User: The target is a toxin from Pragia fontium: MLKSKEVRLTPKAISDLENIYRYSHREFGQIKAERYIRCIDAALNKLADFPQLGIHYFHLAKDLMGYKVESHIVFYRVQHDVISVLRVLHKSMDYAEYIP

The starting nanobody, numbered sequentially along its chain, is: QVQLQESGGGLVQPGGSLRLSCAASGFILRFYSMSWVRQAPGEGREWVSYIGVNGRQTYYADSVKGRFTIARDNVKNTLYLLMDSLKSDDTAVYYCARFVDSTPPYDDLGAMDVWGQGTQVTVSS

Folding the sequences together gives this model.
């Protein structure tokens, strides 16, 4: 039985995470920004261990899953060896504008 | 601008230890998969070690497994290679490199888009 999948971040997901960090750092300082990013890291690890924890968003894209972390949703797909993180979007955003 | 700069190389006796550092600037290290790669005199580049985005996935070339440890410090935005039980065969220039994707084939040199200048490690004979 496979125990954990590898986490893959697309270039857009990396950009999302960097923007979240920069925003959090600017508004709340380094300590809070690091803590917020650690929450997202923990969620990614949890999804690597339990890929089916998210809910499906098939209306946005084929096989798309979403998992809420604080004020953001991690949008991802489950593959054999990996979870592929496509975007990390604020829950107030219009997801259809940012997901192909 | 995106840059990597290695340091910590030097001359060491067989059985000795070194810690290499790789300072990243212009990007946030924790969001990228990273590798150490080495090049011995007159040879091609050889993949040494890999660390994944979330830090849970680490891989090592068979020639260094059990002796080398890849690590990173997200506060300092710095990657490390801790080398123990050094052998003459470990003599090489050591480079750190950033992958273009977060989950490349972990030993694929062609998937690396940013390279440092290298730091020389010499294990005395």
């Amino acid at each position: 039985m496979l125990k954990s999948k590898e986490v893959r971040l697309t270039p857009k997901a990396i950009s999302d995470l960097e923007n979240i960090y920069r925003y959090s750092h600017r508004e709340f300082g380094q300590i809070k920004a690091e803590r917020y990013i650690r929450c997202i890291d923990a969620a990614l690890n949890k999804l690597a261990d339990f890929p089916q924890l998210g809910i499906h968003y098939f209306h946005l894209a084929k096989d798309l899953m979403g998992y809420k972390v604080e004020s953001h949703i991690v949008f991802y797909r489950v593959q054999h060896d990996v979870i592929s993180v496509l975007r990390v979007l604020h829950k107030s955003m219009d997801y259809a504008e940012y997901i192909p | 601008q995106v840059q990597l700069q290695e340091s910590g190389g030097g001359l060491v006796q067989p059985g000795g230890s070194l810690r290499l550092s790789c300072a990243a600037s212009g990007f946030i290290l924790r969001f990228y998969s990273m590798s150490w790669v080495r090049q011995a005199p007159g040879e091609g580049r050889e993949w040494v070690s890999y660390i994944g985005v979330n830090g849970r996935q680490t891989y090592y070339a068979d020639s260094v497994k059990g002796r080398f440890t890849i690590a990173r410090d997200n506060v300092k935005n710095t990657l490390y290679l801790l080398m123990d039980s050094l052998k003459s065969d470990d003599t090489a220039v050591y480079y750190c490199a950033r992958f273009v994707d977060s989950t490349p084939p972990y030993d694929d040199l062609g998937a690396m888009d940013v390279w440092g200048q290298g730091t020389q490690v010499t294990v005395s004979s």

Model: All structures and binding outcomes here are computed predictions, not laboratory measurements.

User: What happens with Phe27Lys, Arg30Lys and Arg56Tyr in the nanobody?

Model: Computed binding goes down. In the starting design, Arg30 in CDR1 forms salt bridges with target Glu34 and Asp41, while Arg56 in CDR2 pairs with target Asp49 and hydrogen bonds to the backbone of Asn45. Binder Phe27 only grazes target Glu18. The mutant cannot be placed reliably on the target. Disturbing both arginines is a plausible cause, but the three changes cannot be separated.

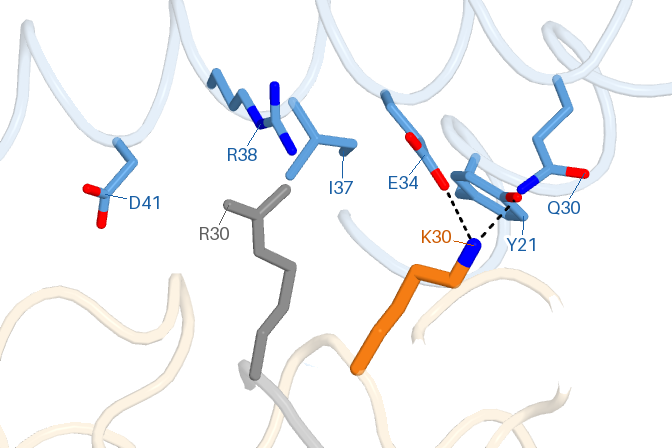
Arg30Lys is shown with the old side chain in gray, the new one in orange, and target residues including Glu34 and Asp41 in blue. In every panel, a dashed line is a polar contact in that particular model; some don't hold up in repeat predictions, and the text doesn't count them.

User: How about Tyr32Val, Val53Met and Gln57Arg?

Model: This mutant is predicted to bind more weakly. Binder Tyr32, Val53 and Gln57 originally rest against target Ile14, Leu9 and Glu6, respectively. Shrinking one side chain and lengthening two may spoil that fit, though there is no dependable model of the new contacts.

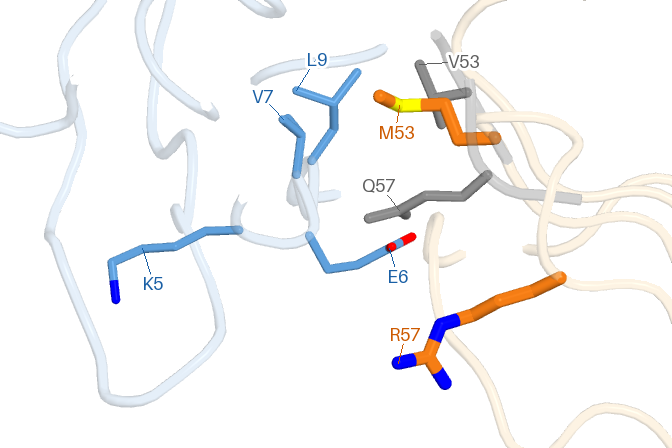
Val53Met and Gln57Arg appear with target Glu6, Val7 and Leu9.

User: What does Gln57Asn do alone?

Model: Computed binding stays about level. Both amides lie against target Glu6, so the shorter one seems an adequate substitute. The starting design remains the parent sequence.

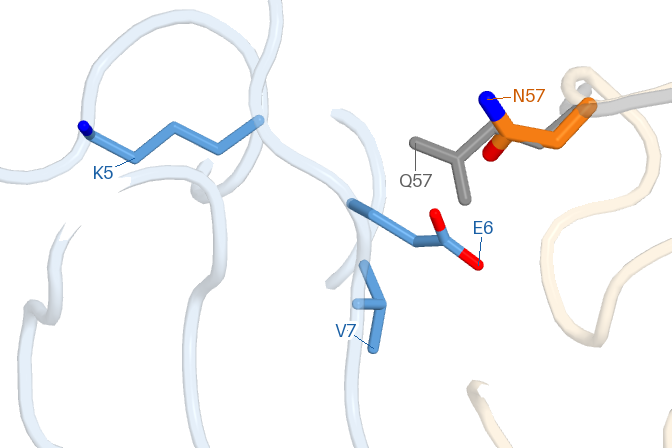
Gln57Asn is drawn with target Lys5, Glu6 and Val7.

User: And Tyr32Phe?

Model: It underperforms in silico. This CDR1 change removes only the hydroxyl from a ring that touches target Ile14, yet the mutant has no trustworthy placement. The original contact does not explain why.

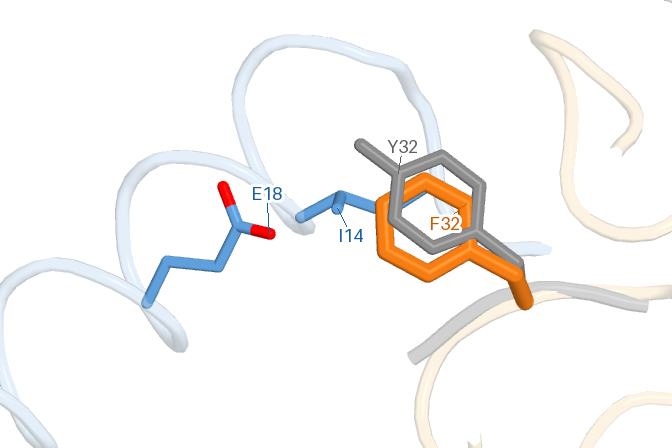
Tyr32Phe appears with target Ile14 and Glu18.

User: What about Gly52Ala?

Model: Computed binding goes up sharply. Glycine at this CDR2 position makes no consistent target contact, whereas the alanine sits against target Glu6. Its methyl group may fill a small gap, and alanine also restricts backbone motion, which could steady the loop. The gain comes even though binder Val53 and Ser102 stop nestling against target Leu9, and binder Thr103 against target Arg8. Ala52 joins the parent sequence.

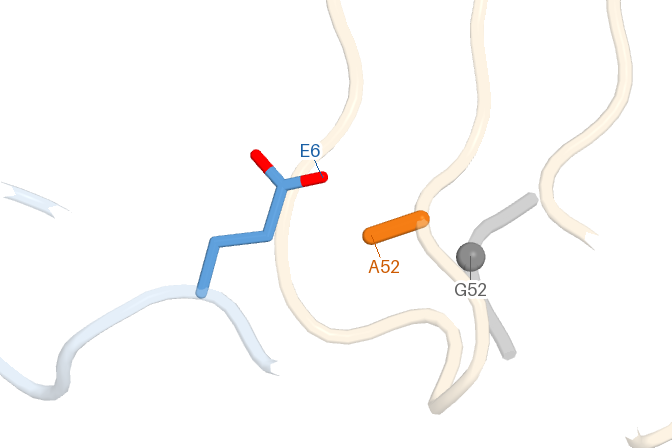
Gly52Ala is shown beside target Glu6.

User: How do Ile28Leu, Phe31Leu and Arg56Gly fare on that background?

Model: Together they are computed to be strongly unfavorable. In the parent sequence, Ile28 meets target Tyr21, and Phe31 lies against target Leu17, Glu18 and Ile37. Binder Arg56 hydrogen bonds to target Ser4 and the Asn45 backbone and pairs with Asp49. The mutant yields no reliable complex. Leucine lacks the broad face of a ring and glycine cannot form a salt bridge, so several losses may add up.

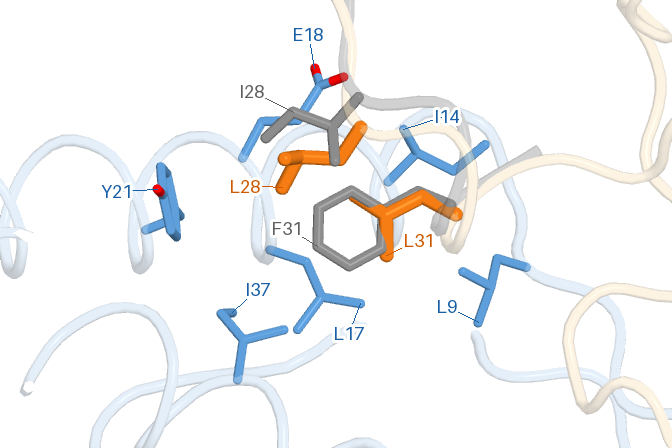
Phe31Leu and Ile28Leu appear with target Leu17, Glu18, Tyr21 and Ile37.

User: What is the result of Tyr32Ser?

Model: The mutant is predicted to bind much more weakly. Serine loses the contact with target Ile14, and neighboring binder Phe31 loses target Glu18. Binder Val53 picks up target Val7 and Leu9, but that does not compensate. A small polar side chain probably cannot cover the hydrophobic isoleucine as a ring does.

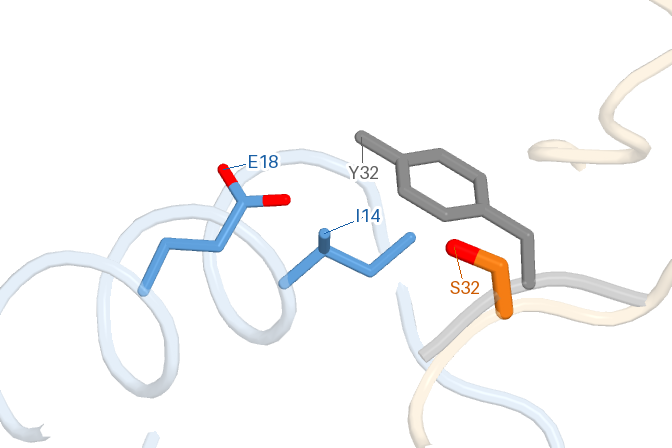
Tyr32Ser is drawn with target Ile14 and Glu18.

User: And Ile28Met?

Model: It outperforms the parent sequence in silico and is carried forward alongside Ala52. Both residues lean on target Tyr21, so the partner is unchanged. Methionine is longer and unbranched, and its sulfur often interacts well with aromatic rings, which may give a better fit.

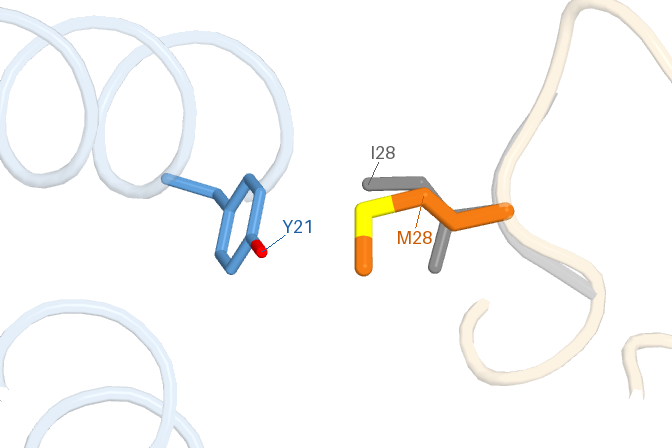
Ile28Met is shown beside target Tyr21.

User: What does Arg30Ile do?

Model: Computed binding falls steeply. The arginine bridges to target Glu34 and Asp41 and touches Ile37, while isoleucine instead meets target Ile14 and Leu17 as the nanobody shifts position. Hydrogen bonds from binder Arg56 to target Ser4 and from the binder Thr103 backbone to target Arg8 also disappear. This suggests that the charge pairing helps orient the whole nanobody.

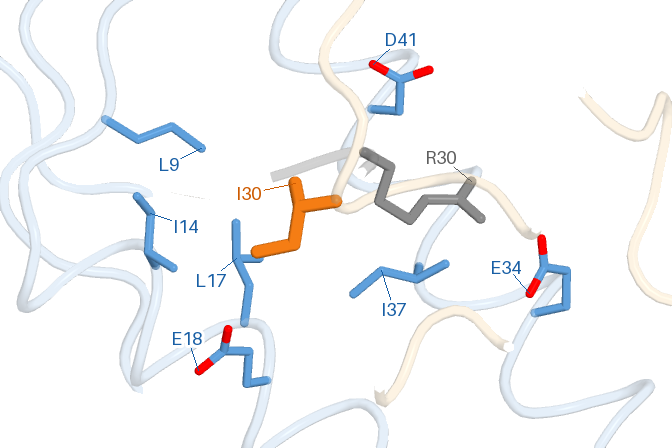
Arg30Ile appears with target Ile14, Leu17, Glu34 and Asp41.

User: How about Arg56Lys, Gln57Ser and Thr103Ser?

Model: This combination underperforms badly in silico. In the parent sequence, Arg56 engages target Ser4, Asn45 and Asp49, Gln57 touches target Glu6, and Thr103 in CDR3 has a backbone hydrogen bond with target Arg8. The mutant's arrangement is too uncertain to read. Lysine keeps the charge but lacks arginine's flat hydrogen-bonding group, which might matter, although either serine could also be responsible.

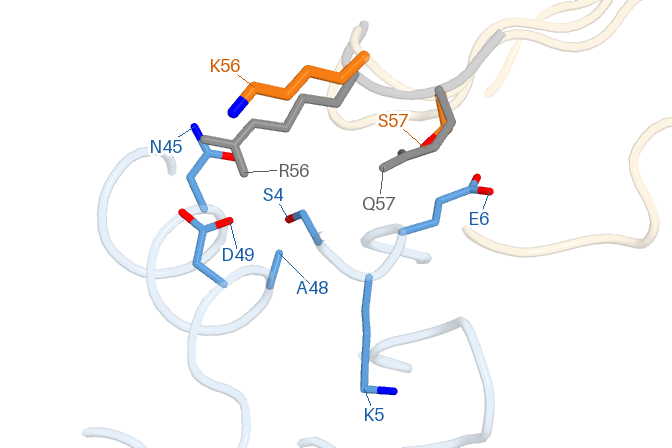
Arg56Lys and Gln57Ser are laid onto the parent sequence's pose, with target Ser4, Glu6, Asn45 and Asp49.

User: What happens with Tyr50Phe, Arg56Leu and Tyr59Ser?

Model: Much weaker binding is predicted. Binder Tyr50 hydrogen bonds to target Glu6, which binder Tyr59 only brushes. Phenylalanine lacks the hydroxyl for that bond, and leucine at 56 cannot pair with the charge of target Asp49. Losing these polar links in CDR2 is a reasonable explanation, but no credible complex emerges to support it.

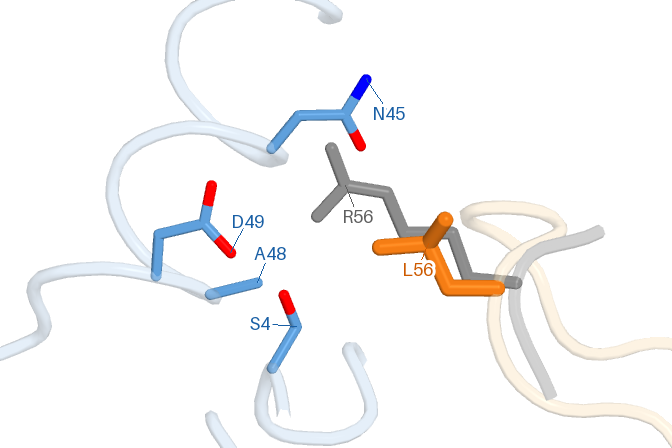
Arg56Leu is drawn with target Ser4, Asn45, Ala48 and Asp49.

User: And Ser33Gln, Asp101Gln and Pro104Ala?

Model: The set is computed to be favorable, and all three enter the parent sequence. Binder Gln33 reaches target Arg8, where serine had no lasting contact. In CDR3, Ala104 makes a backbone hydrogen bond with that same arginine, which proline only skimmed, while Thr103 gives up its own. Binder Arg56 also regains its bond to the backbone of target Asn45. Position 101 has no stable target contact before or after. Longer reach at 33 and a freer backbone at 104 may both help, but no single change can take the credit.

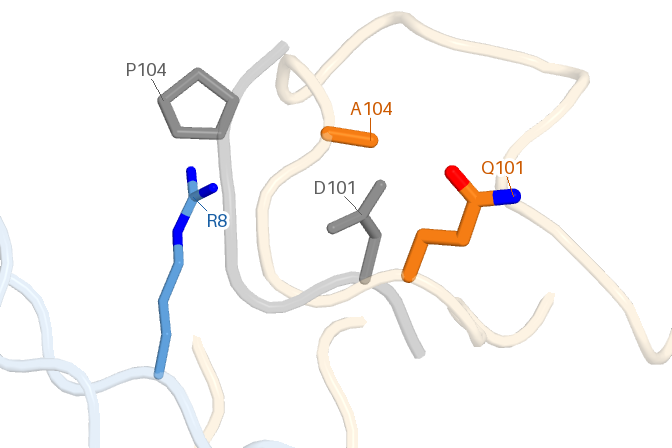
Pro104Ala and Asp101Gln appear with target Arg8.

User: What about Met28Val?

Model: Computed binding drops. Methionine rests on target Tyr21, whereas valine holds no consistent contact, probably because it is too short to reach the ring.

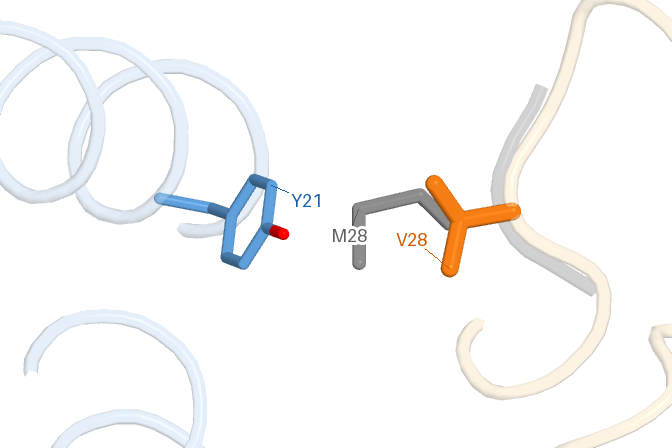
Met28Val is shown with target Tyr21.

User: How do Arg56Gly, Gln57Asn and Ser102Gly fare?

Model: The mutant is predicted to bind far more weakly. Gly56 loses the arginine's links to target Asn45 and Asp49. Nearby, binder Asn54 trades its hydrogen bond with target Asn45 for bonds to the backbone of Lys5 and Val7, and binder Val53 gains target Leu9. Binder Asn57 still touches target Glu6, and Gly102 keeps the backbone bond with target Arg8. That makes the missing arginine the likeliest cause, though it is not tested alone.

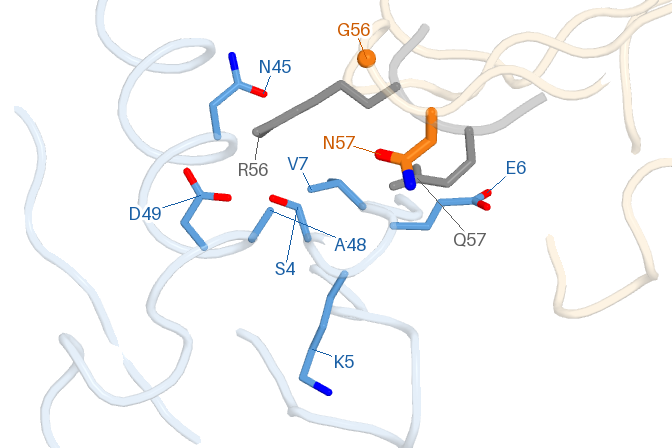
Gln57Asn and Arg56Gly appear with target Glu6, Asn45 and Asp49.

User: What does Gln57Ser do by itself?

Model: It is computed to be highly unfavorable. Serine still touches target Glu6, while binder Val53 moves from target Val7 to Leu9 and binder Asn54 settles against Val7. These modest rearrangements do not readily explain so large a loss.

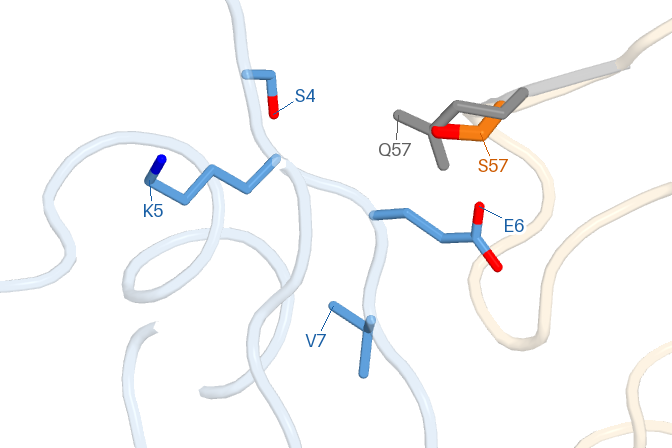
Gln57Ser is drawn with target Ser4, Lys5, Glu6 and Val7.

User: What about Tyr32Phe on the current parent sequence?

Model: Computed binding is essentially unchanged, and Tyr32 stays. Either ring covers target Ile14, so the hydroxyl seems dispensable here. The same change underperforms in silico in the starting design, which suggests that tolerance depends on the rest of the interface.

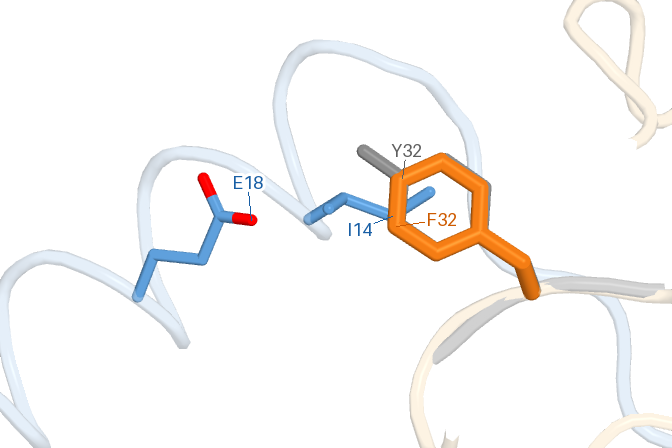
Tyr32Phe is shown with target Ile14 and Glu18.

User: And Met28Asn?

Model: Weaker binding is predicted. Asparagine gives up target Tyr21 and makes only glancing contact with Glu18. A short polar amide appears to be a poor replacement for a long nonpolar chain against that ring.

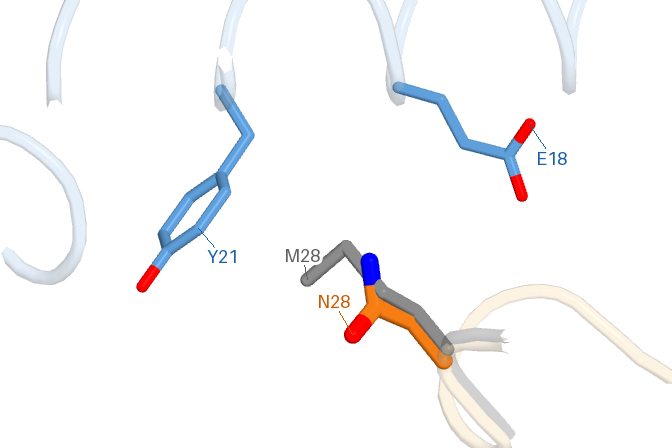
Met28Asn appears with target Glu18 and Tyr21.

User: Which design ranks highest overall?

Model: The one carrying Ile28Met, Ser33Gln, Gly52Ala, Asp101Gln and Pro104Ala. It is predicted to bind much more tightly than the starting design, with a confidently modelled interface.

Its sequence is: QVQLQESGGGLVQPGGSLRLSCAASGFMLRFYQMSWVRQAPGEGREWVSYIAVNGRQTYYADSVKGRFTIARDNVKNTLYLLMDSLKSDDTAVYYCARFVQSTAPYDDLGAMDVWGQGTQVTVSS

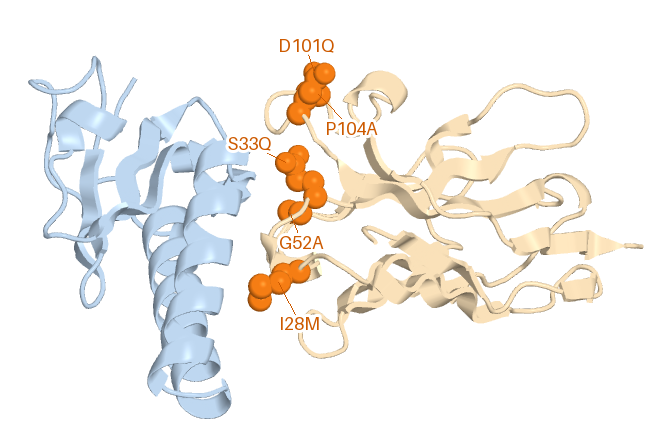
The whole final complex shows the target in pale blue and the binder in pale orange, with side chains that differ from the start as orange spheres.

User: What does this target want from a binder?

Model: Against the target's helices, the predictions favor a nonpolar CDR1 surface beside a positive anchor. Binder Arg30 pairs with target Glu34 and Asp41, and a long, flexible Met28 reaches target Tyr21. Binder Phe31 fills the patch around target Leu9, Ile14, Leu17 and Ile37, with an aromatic ring at 32 also covering Ile14.

In CDR2, they favor alanine over glycine at 52 and an amide at 57, both against target Glu6, which also accepts a hydrogen bond from binder Tyr50. Binder Asn54 and Arg56 hold target Asn45, and the arginine pairs with Asp49. Target Arg8 is met by binder Gln33 and by backbone hydrogen bonds at 102 and 104. Support for binder positions 31, 33, 50, 56, 102 and 104 comes only from contacts and combined changes, and for 54 from contacts alone.

The predictions argue against a hydrophobic replacement for Arg30, short side chains at 28, serine at 32 or 57, and combinations that remove Arg56.